Interviewer: How does an antibody grip a surface where greasy side chains, charges of both signs and exposed strand backbone lie side by side? That is the problem posed by this site on the Agamous-like MADS-box protein AGL8 homolog, from flowering plants.

The target sequence is: MGRGRVELKRIENKINRQVTFAKRRNGLLKKAYELSILCDAEVALIIFSSRGKLYEFSSASSNQ

The starting antibody Fv is: VH: QVQLVQSGAEVKKPGSSVKVSCKASGGSFSKSSISWVRQAPGQGLEYLGWIYGLSGIAKYNEKFKGRVTITADKSTSTAYMELSSLRSEDTAVYYCARSFPSGYPVDNSLEYWGQGTMVTVSS VL: DVVMTQSPLSLPVTLGQPASISCRSSQSLLDEDGITYLYWFQQRPGQSPRRLIYKVSNRSSGVPDRFSGSGSGTDFTLKISRVEAEDVGVYYCMQNVESISTFGQGTKLEIK

This is the structural model for those sequences.
Amino acid sequence: MGRGRVELKRIENKINRQVTFAKRRNGLLKKAYELSILCDAEVALIIFSSRGKLYEFSSASSNQ
Amino acid sequence: QVQLVQSGAEVKKPGSSVKVSCKASGGSFSKSSISWVRQAPGQGLEYLGWIYGLSGIAKYNEKFKGRVTITADKSTSTAYMELSSLRSEDTAVYYCARSFPSGYPVDNSLEYWGQGTMVTVSS
Amino acid sequence: DVVMTQSPLSLPVTLGQPASISCRSSQSLLDEDGITYLYWFQQRPGQSPRRLIYKVSNRSSGVPDRFSGSGSGTDFTLKISRVEAEDVGVYYCMQNVESISTFGQGTKLEIK
Repeated sequence: MGRGRVELKRIENKINRQVTFAKRRNGLLKKAYELSILCDAEVALIIFSSRGKLYEFSSASSNQ
Repeated sequence: QVQLVQSGAEVKKPGSSVKVSCKASGGSFSKSSISWVRQAPGQGLEYLGWIYGLSGIAKYNEKFKGRVTITADKSTSTAYMELSSLRSEDTAVYYCARSFPSGYPVDNSLEYWGQGTMVTVSS
Repeated sequence: DVVMTQSPLSLPVTLGQPASISCRSSQSLLDEDGITYLYWFQQRPGQSPRRLIYKVSNRSSGVPDRFSGSGSGTDFTLKISRVEAEDVGVYYCMQNVESISTFGQGTKLEIK
């Protein structure tokens, strides 16, 4: 039946938020890698956690 | 082979600004971070903030927010730290330190250090 | 802020004897991916700091095996199995569980 939009709200529980962040972050990084390999796409992905920790992916060669 | 060379010592008046440079050689500038750490005479180490080479995005110790600005120029492989509204308490040796992440998240492990830049604030 | 507390602050040691430095954090340094962000640095007189140990127990390149790190959660230890004259200096622990790091107060190691 319906494919209504899912409403997004901030997760209130700190532990659940951390778990969701880790899971969704890993999925996003994996999809970025797959896009770069399967489709020969140039992809850059930069994620800062709420603690300021950096996760990144880049398909381009690193610069000097 | 990784080397960080900082600009020379500076003497400044209260209320002015100082900008210290840190030229990095060796390894990928884009895939590394540069942190700034200071040490007042006879005191311990104090972390100011860091910048990631690829993104050019800086993060700051809240103690110094509004006074510290960290930037990078990829074309010259050089990072800069500018501290404004200087006070006598800002007298310190200012170090840059470089980190190469070996995985995620990027950790600022401070693997390589510059020689330090003495900044003296006096009237 | 994550507060890092070292003990002792002054550590006189007889040449050839072991030394042990303690570091305690106000919060766990373990992240959700199972990594503990605790680091040790050595600053010899008149020199820049040098990283000794990363992520609790891993020696940096060129660091002698007489240096070892251990601990978990909030309690960490740096050990020197046999102190040599070149080990004189100040030792700092540091956390990077938050991207803005904080250091312990430092431990001054001297040969008595």

Designer: The structures and binding outcomes here are all computed, with no affinity measurements behind them. Numbering runs sequentially along each chain. Binder residues carry VH or VL, and the rest belong to the target. Each mutant is compared with its parent, the best design so far.

Interviewer: Say we engineer VH Y52S into CDR-H2. Gain, loss, or no real change in binding?

Designer: A predicted gain, so this becomes the parent. VH Tyr52 lies against target Leu54 and Glu56 and hydrogen-bonds to the latter. Serine gives up the packing but keeps the bond. VH Ser55 now bonds to Glu56 too, and VH Leu54 settles against Glu56 and Ser58. The smaller residue probably lets the loop fit closer, outweighing lost salt bridges to Glu56 and Arg25 and lost packing between VH Trp50 and Phe48.

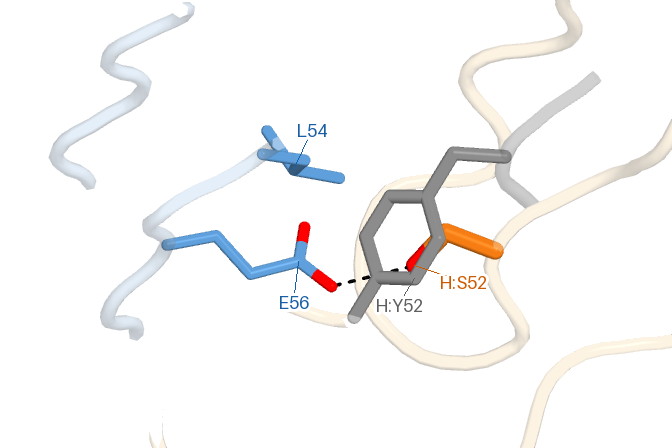
VH Y52S beside target Leu54 and Glu56, with the old side chain gray, the new one orange and target residues blue. Throughout, dashed lines are the polar contacts of just the one model drawn; the description keeps to bonds found in a majority of the models.

Interviewer: Is the VH S55K/VL E98W mutant predicted to bind more strongly?

Designer: No, it is predicted to bind more weakly. Lysine loses the hydrogen bond from VH Ser55 to target Glu56 and only grazes the surface, despite its complementary charge. In CDR-L3, the tryptophan rests on Arg51, while VL Gln27 loses its bond to that arginine. Either mutation could be responsible.

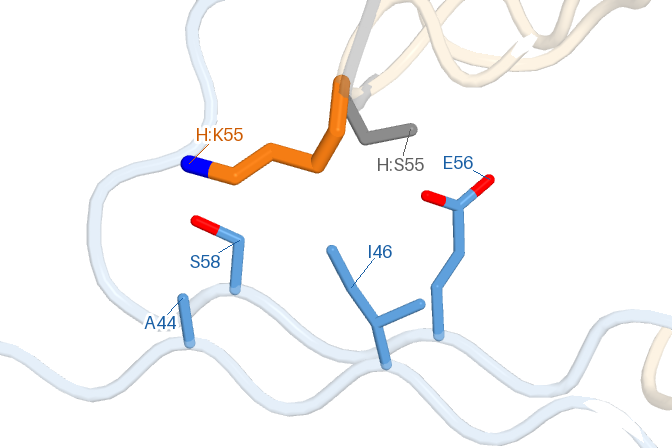
VH S55K near target Ala44, Ile46, Glu56 and Ser58.

Interviewer: Choose one label for VH Y104D, in CDR-H3: beneficial, detrimental, or neutral.

Designer: Beneficial in the prediction, and it carries forward. Aspartate stays against target Tyr55 but loses the tyrosine's contact with Leu29 and its bond to the Glu56 backbone. Meanwhile, VH Val106 gains a backbone hydrogen bond to Lys53, and VL Glu32 meets Phe21. The benefit may come from these adjustments elsewhere.

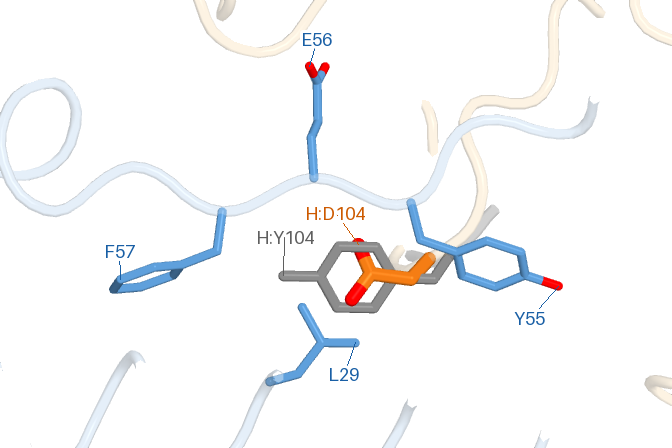
VH Y104D with target Leu29, Tyr55, Glu56 and Phe57.

Interviewer: Suppose we put VL S99H into CDR-L3. Gain, loss, or no real change?

Designer: A predicted loss. Both residues touch target Gly52, but only serine makes the backbone-to-backbone hydrogen bond with Arg51. The bond from VH Val106 to Lys53 also goes. A bulky ring probably keeps the two backbones from approaching closely.

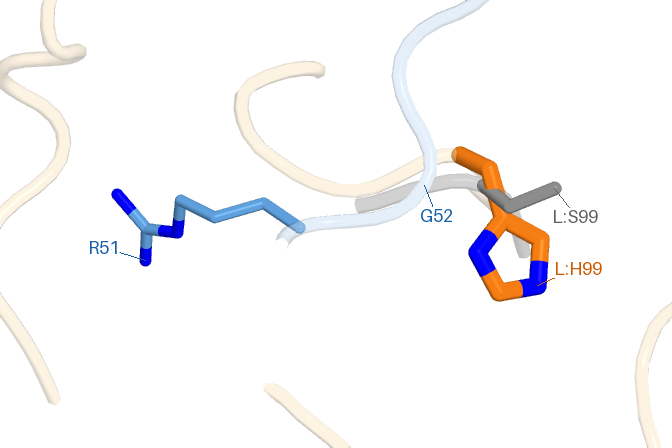
VL S99H beside target Arg51 and Gly52.

Interviewer: Is VL E32L, in CDR-L1, expected to strengthen binding?

Designer: No, it is expected to weaken it. VL Glu32 lies along Gln18 and Phe21 on the target helix and forms a salt bridge with Arg25. Leucine retains only the Gln18 contact, and VL Tyr37 comes away from Lys53. Glutamate seems to suit this spot because it supplies both packing and charge.

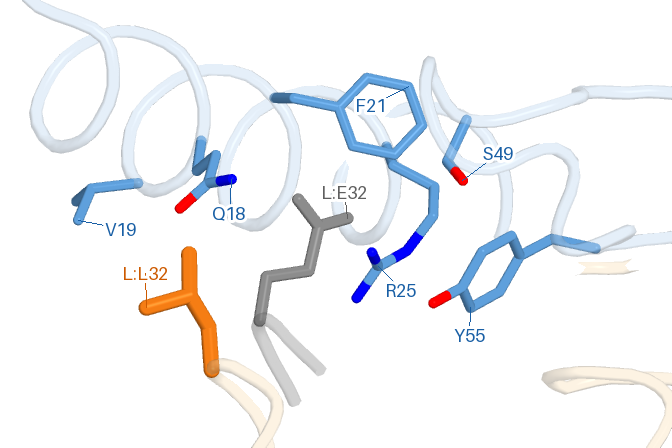
VL E32L with target residues including Gln18, Phe21 and Arg25.

Interviewer: Which label fits VH I57L, in CDR-H2: beneficial, detrimental, or neutral?

Designer: Detrimental, as modelled. Both isomers sit against target Ile46 and Phe48, so the contacts don't explain it. Isoleucine's branching near the backbone may fit this hydrophobic patch better.

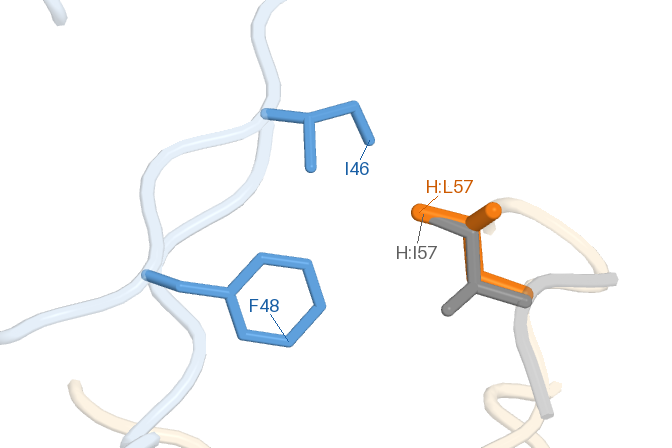
VH I57L beside target Ile46 and Phe48.

Interviewer: Say we make VH L54I in the same loop. Gain, loss, or no real change?

Designer: A computed loss. VH Leu54 spans target Glu56 and Ser58, whereas isoleucine holds only Glu56. Moving the branch probably leaves less bulk where it can reach along the strand.

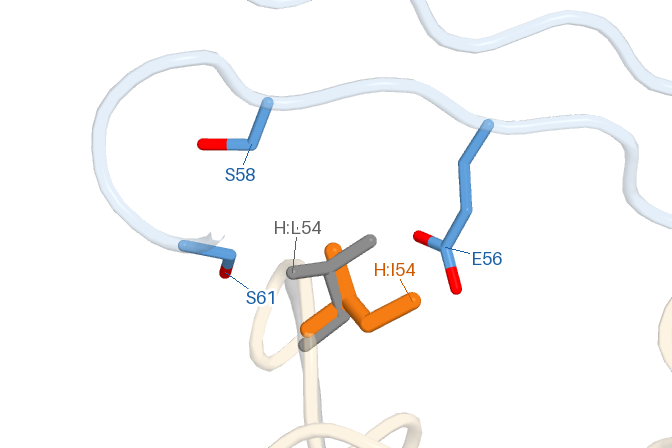
VH L54I with target Glu56, Ser58 and Ser61.

Interviewer: Is VL L30Y/VL Y37F, both in CDR-L1, predicted to bind more strongly?

Designer: No, predicted binding is comparable, so the parent stays. VL Leu30 only brushes target Arg51, while tyrosine there makes a backbone hydrogen bond to it. VL Phe37 preserves the ring's contact with Lys53. Elsewhere, VL Asp33 pairs with Arg25 and VH Ile57 reaches target Leu54, but the backbone bonds from VH Val106 to Lys53 and VL Ser99 to Arg51 disappear. These changes may cancel.

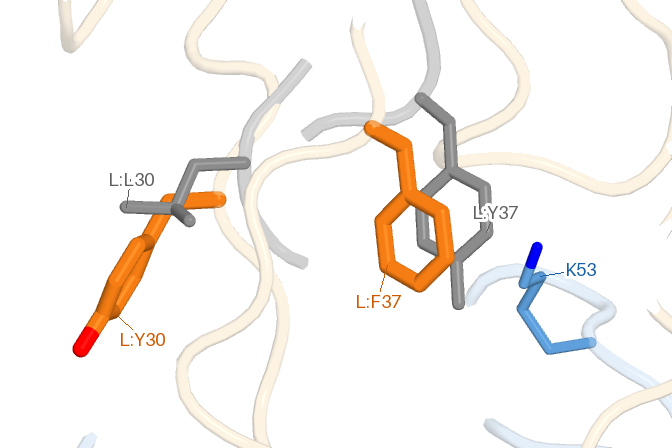
VL L30Y/VL Y37F with target Lys53.

Interviewer: Beneficial, detrimental, or neutral for VH D107Q, in CDR-H3?

Designer: Detrimental, by prediction. Aspartate sits at the fringe of target Lys53, and glutamine has no lasting contact. New interactions appear, including a salt bridge from VL Asp31 to Arg51, but VH Val106, VL Gln27 and VL Glu32 each lose one. The negative charge may help position the loop near the lysine, though the contacts leave that unsettled.

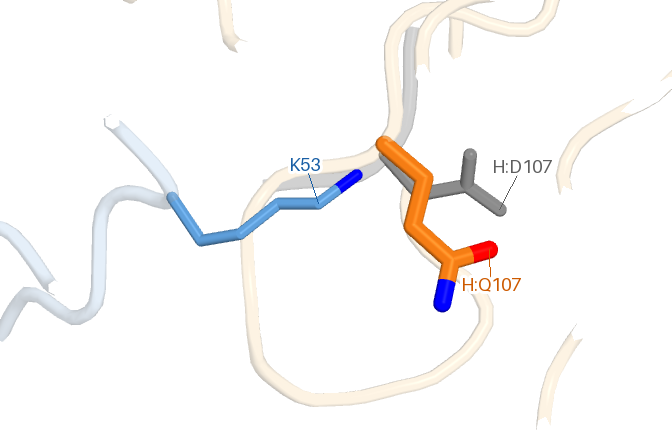
VH D107Q near target Lys53.

Interviewer: If we introduce VL N96Q into CDR-L3, is that a gain, a loss, or no real change?

Designer: A modelled loss. The residue's backbone hydrogen bond to target Lys53 survives, but VH Val106 and VL Tyr37 both lose their hold on that lysine. The extra methylene may disturb the fit around it.

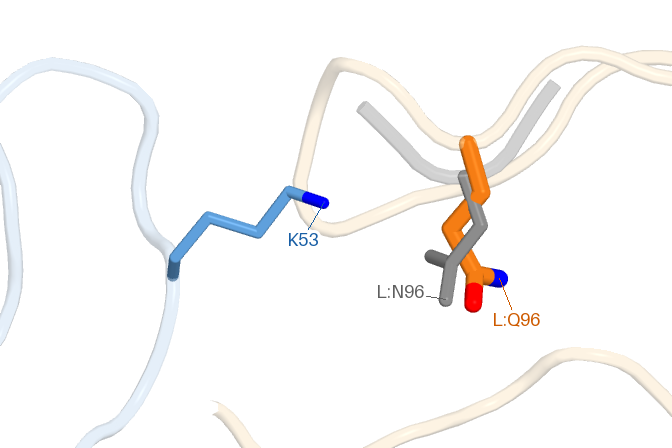
VL N96Q beside target Lys53.

Interviewer: Is VH P105L/VL S28Y predicted to bind more strongly?

Designer: Yes, it is predicted to, and it becomes the parent. In CDR-H3, leucine covers target Lys53 and Tyr55 as proline does. Its neighbor VH Asp104 shifts from Tyr55 to Leu29 and pairs backbones with Glu56. VH Ile57 gains contact with target Leu54, while VH Val106 loses its bond to Lys53. In CDR-L1, the tyrosine only skims Arg51, where serine makes a backbone bond. Removing proline may free CDR-H3 to align with the strand, but neither mutation can take the credit alone.

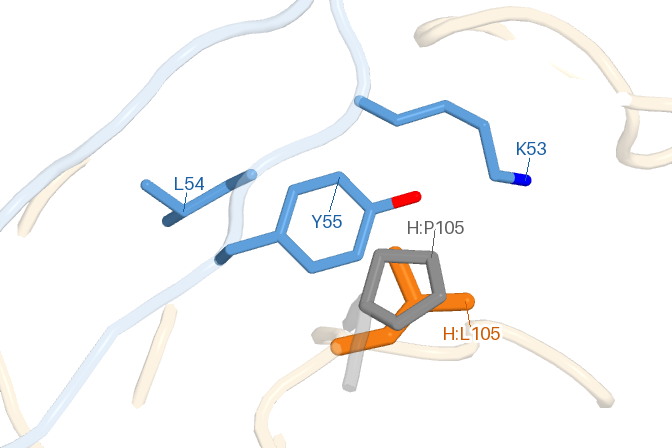
VH P105L with target Lys53, Leu54 and Tyr55.

Interviewer: Choose a label for VH K31S/VH S52Y: beneficial, detrimental, or neutral.

Designer: Detrimental, by a large predicted margin. In the parent, VH Lys31 in CDR-H1 has no stable contact, and VH Ser52 bonds to target Glu56. The mutant cannot be placed reliably on the target, so its contacts are unknown. The earlier comparison at VH position 52 makes tyrosine a suspect, but the other mutation may contribute.

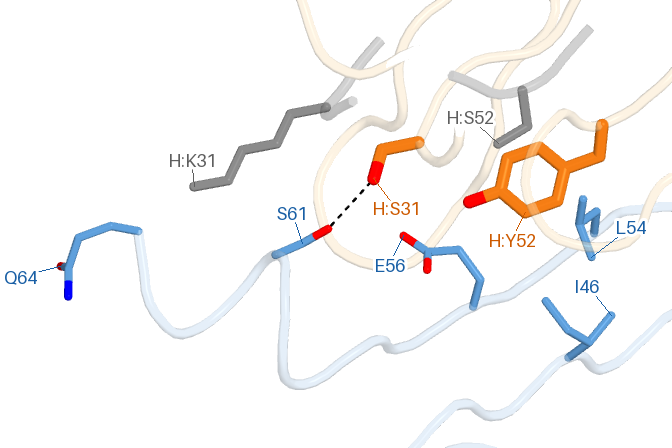
VH K31S/VH S52Y with target residues including Leu54, Glu56 and Gln64.

Interviewer: Say we engineer in VL E98Q. Gain, loss, or no real change?

Designer: No real change is predicted, and the parent keeps glutamate. Its salt bridge to target Arg51 gives way to a glancing contact. The charge pair may be worth little because water competes for both partners.

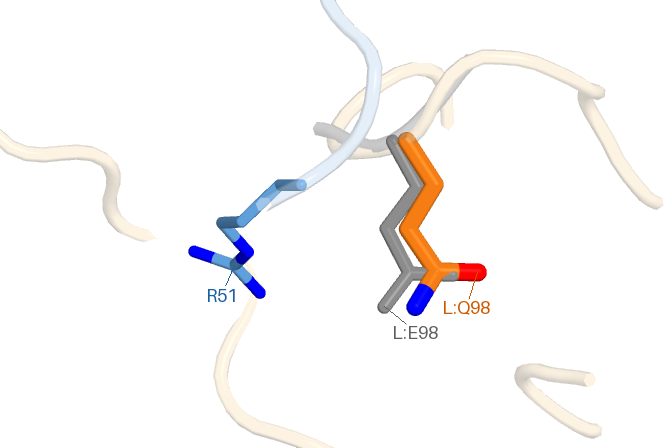
VL E98Q beside target Arg51.

Interviewer: Is the VH D104Y mutant expected to bind more strongly?

Designer: Yes, computed binding improves, and the mutation is kept. Tyrosine retains aspartate's contact with target Leu29 and its backbone pairing with Glu56, and adds packing against Glu56 and Phe57. VL Asp33 also gains a salt bridge to Arg25. Since aspartate ranks higher in the earlier parent, the preference seems to depend on context. With VH P105L/VL S28Y present, the loop may present the ring at a better angle.

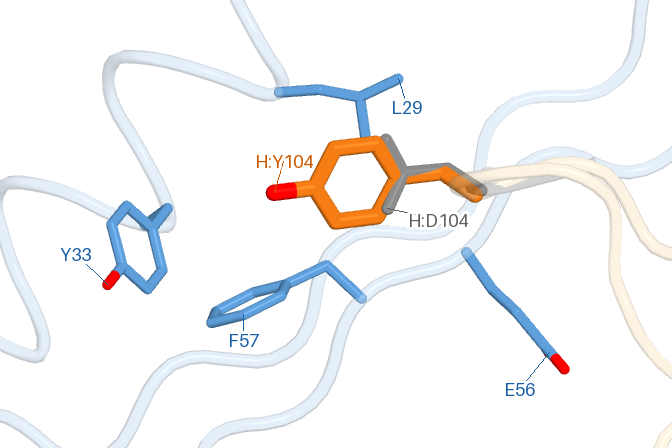
VH D104Y with target Leu29, Tyr33, Glu56 and Phe57.

Interviewer: What label does VH S30P, in CDR-H1, get: beneficial, detrimental, or neutral?

Designer: Neutral in the prediction, so the parent stands. Serine scarcely reaches target Gln64, and proline makes no persistent contact. There is probably little to lose at this edge of the interface.

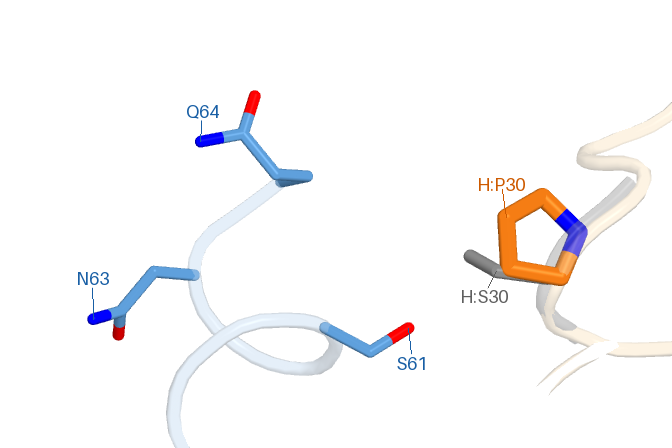
VH S30P near target Ser61, Asn63 and Gln64.

Interviewer: Which design ranks best overall?

Designer: The one carrying VH Y52S/VH P105L/VL S28Y, with VH Tyr104 as at the start. Its predicted binding is far better than the starting design's, and its interface is modelled with confidence.

Its sequence is: VH: QVQLVQSGAEVKKPGSSVKVSCKASGGSFSKSSISWVRQAPGQGLEYLGWISGLSGIAKYNEKFKGRVTITADKSTSTAYMELSSLRSEDTAVYYCARSFPSGYLVDNSLEYWGQGTMVTVSS VL: DVVMTQSPLSLPVTLGQPASISCRSSQYLLDEDGITYLYWFQQRPGQSPRRLIYKVSNRSSGVPDRFSGSGSGTDFTLKISRVEAEDVGVYYCMQNVESISTFGQGTKLEIK

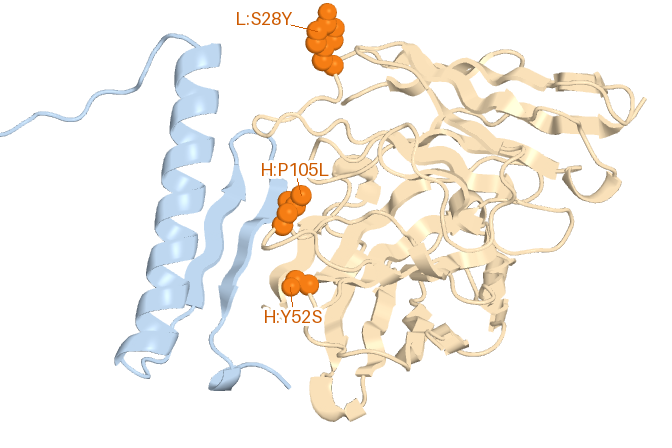
The whole final complex, with the target pale blue, the binder pale orange and side chains that differ from the start as orange spheres.

Interviewer: What does this target want from a binder?

Designer: In CDR-H2, the predictions favor small hydrogen-bonding side chains, VH Ser52 and VH Ser55, around target Glu56. Beside them they favor hydrophobic residues of particular shapes: VH Leu54 along Glu56 to Ser58, and VH Ile57 over target Ile46, Phe48 and Leu54.

In CDR-H3, they favor backbone pairing with the target strand, through VH Tyr104 to Glu56 and VH Val106 to target Leu54. The ring at VH position 104 is preferred in the design that also has VH Leu105 and VL Tyr28, so these are best judged together.

On the light chain, they favor acidic VL Glu32 facing Arg25, with compact VL Asn96 and VL Ser99 against the stretch from Arg51 to Lys53. The charge on VL Glu98 appears dispensable, and VH position 30 tolerates proline.

They argue against extra bulk at VH position 52 or VL positions 96 and 99, against neutralizing VL Glu32 or VH Asp107, and against treating leucine and isoleucine as interchangeable in CDR-H2.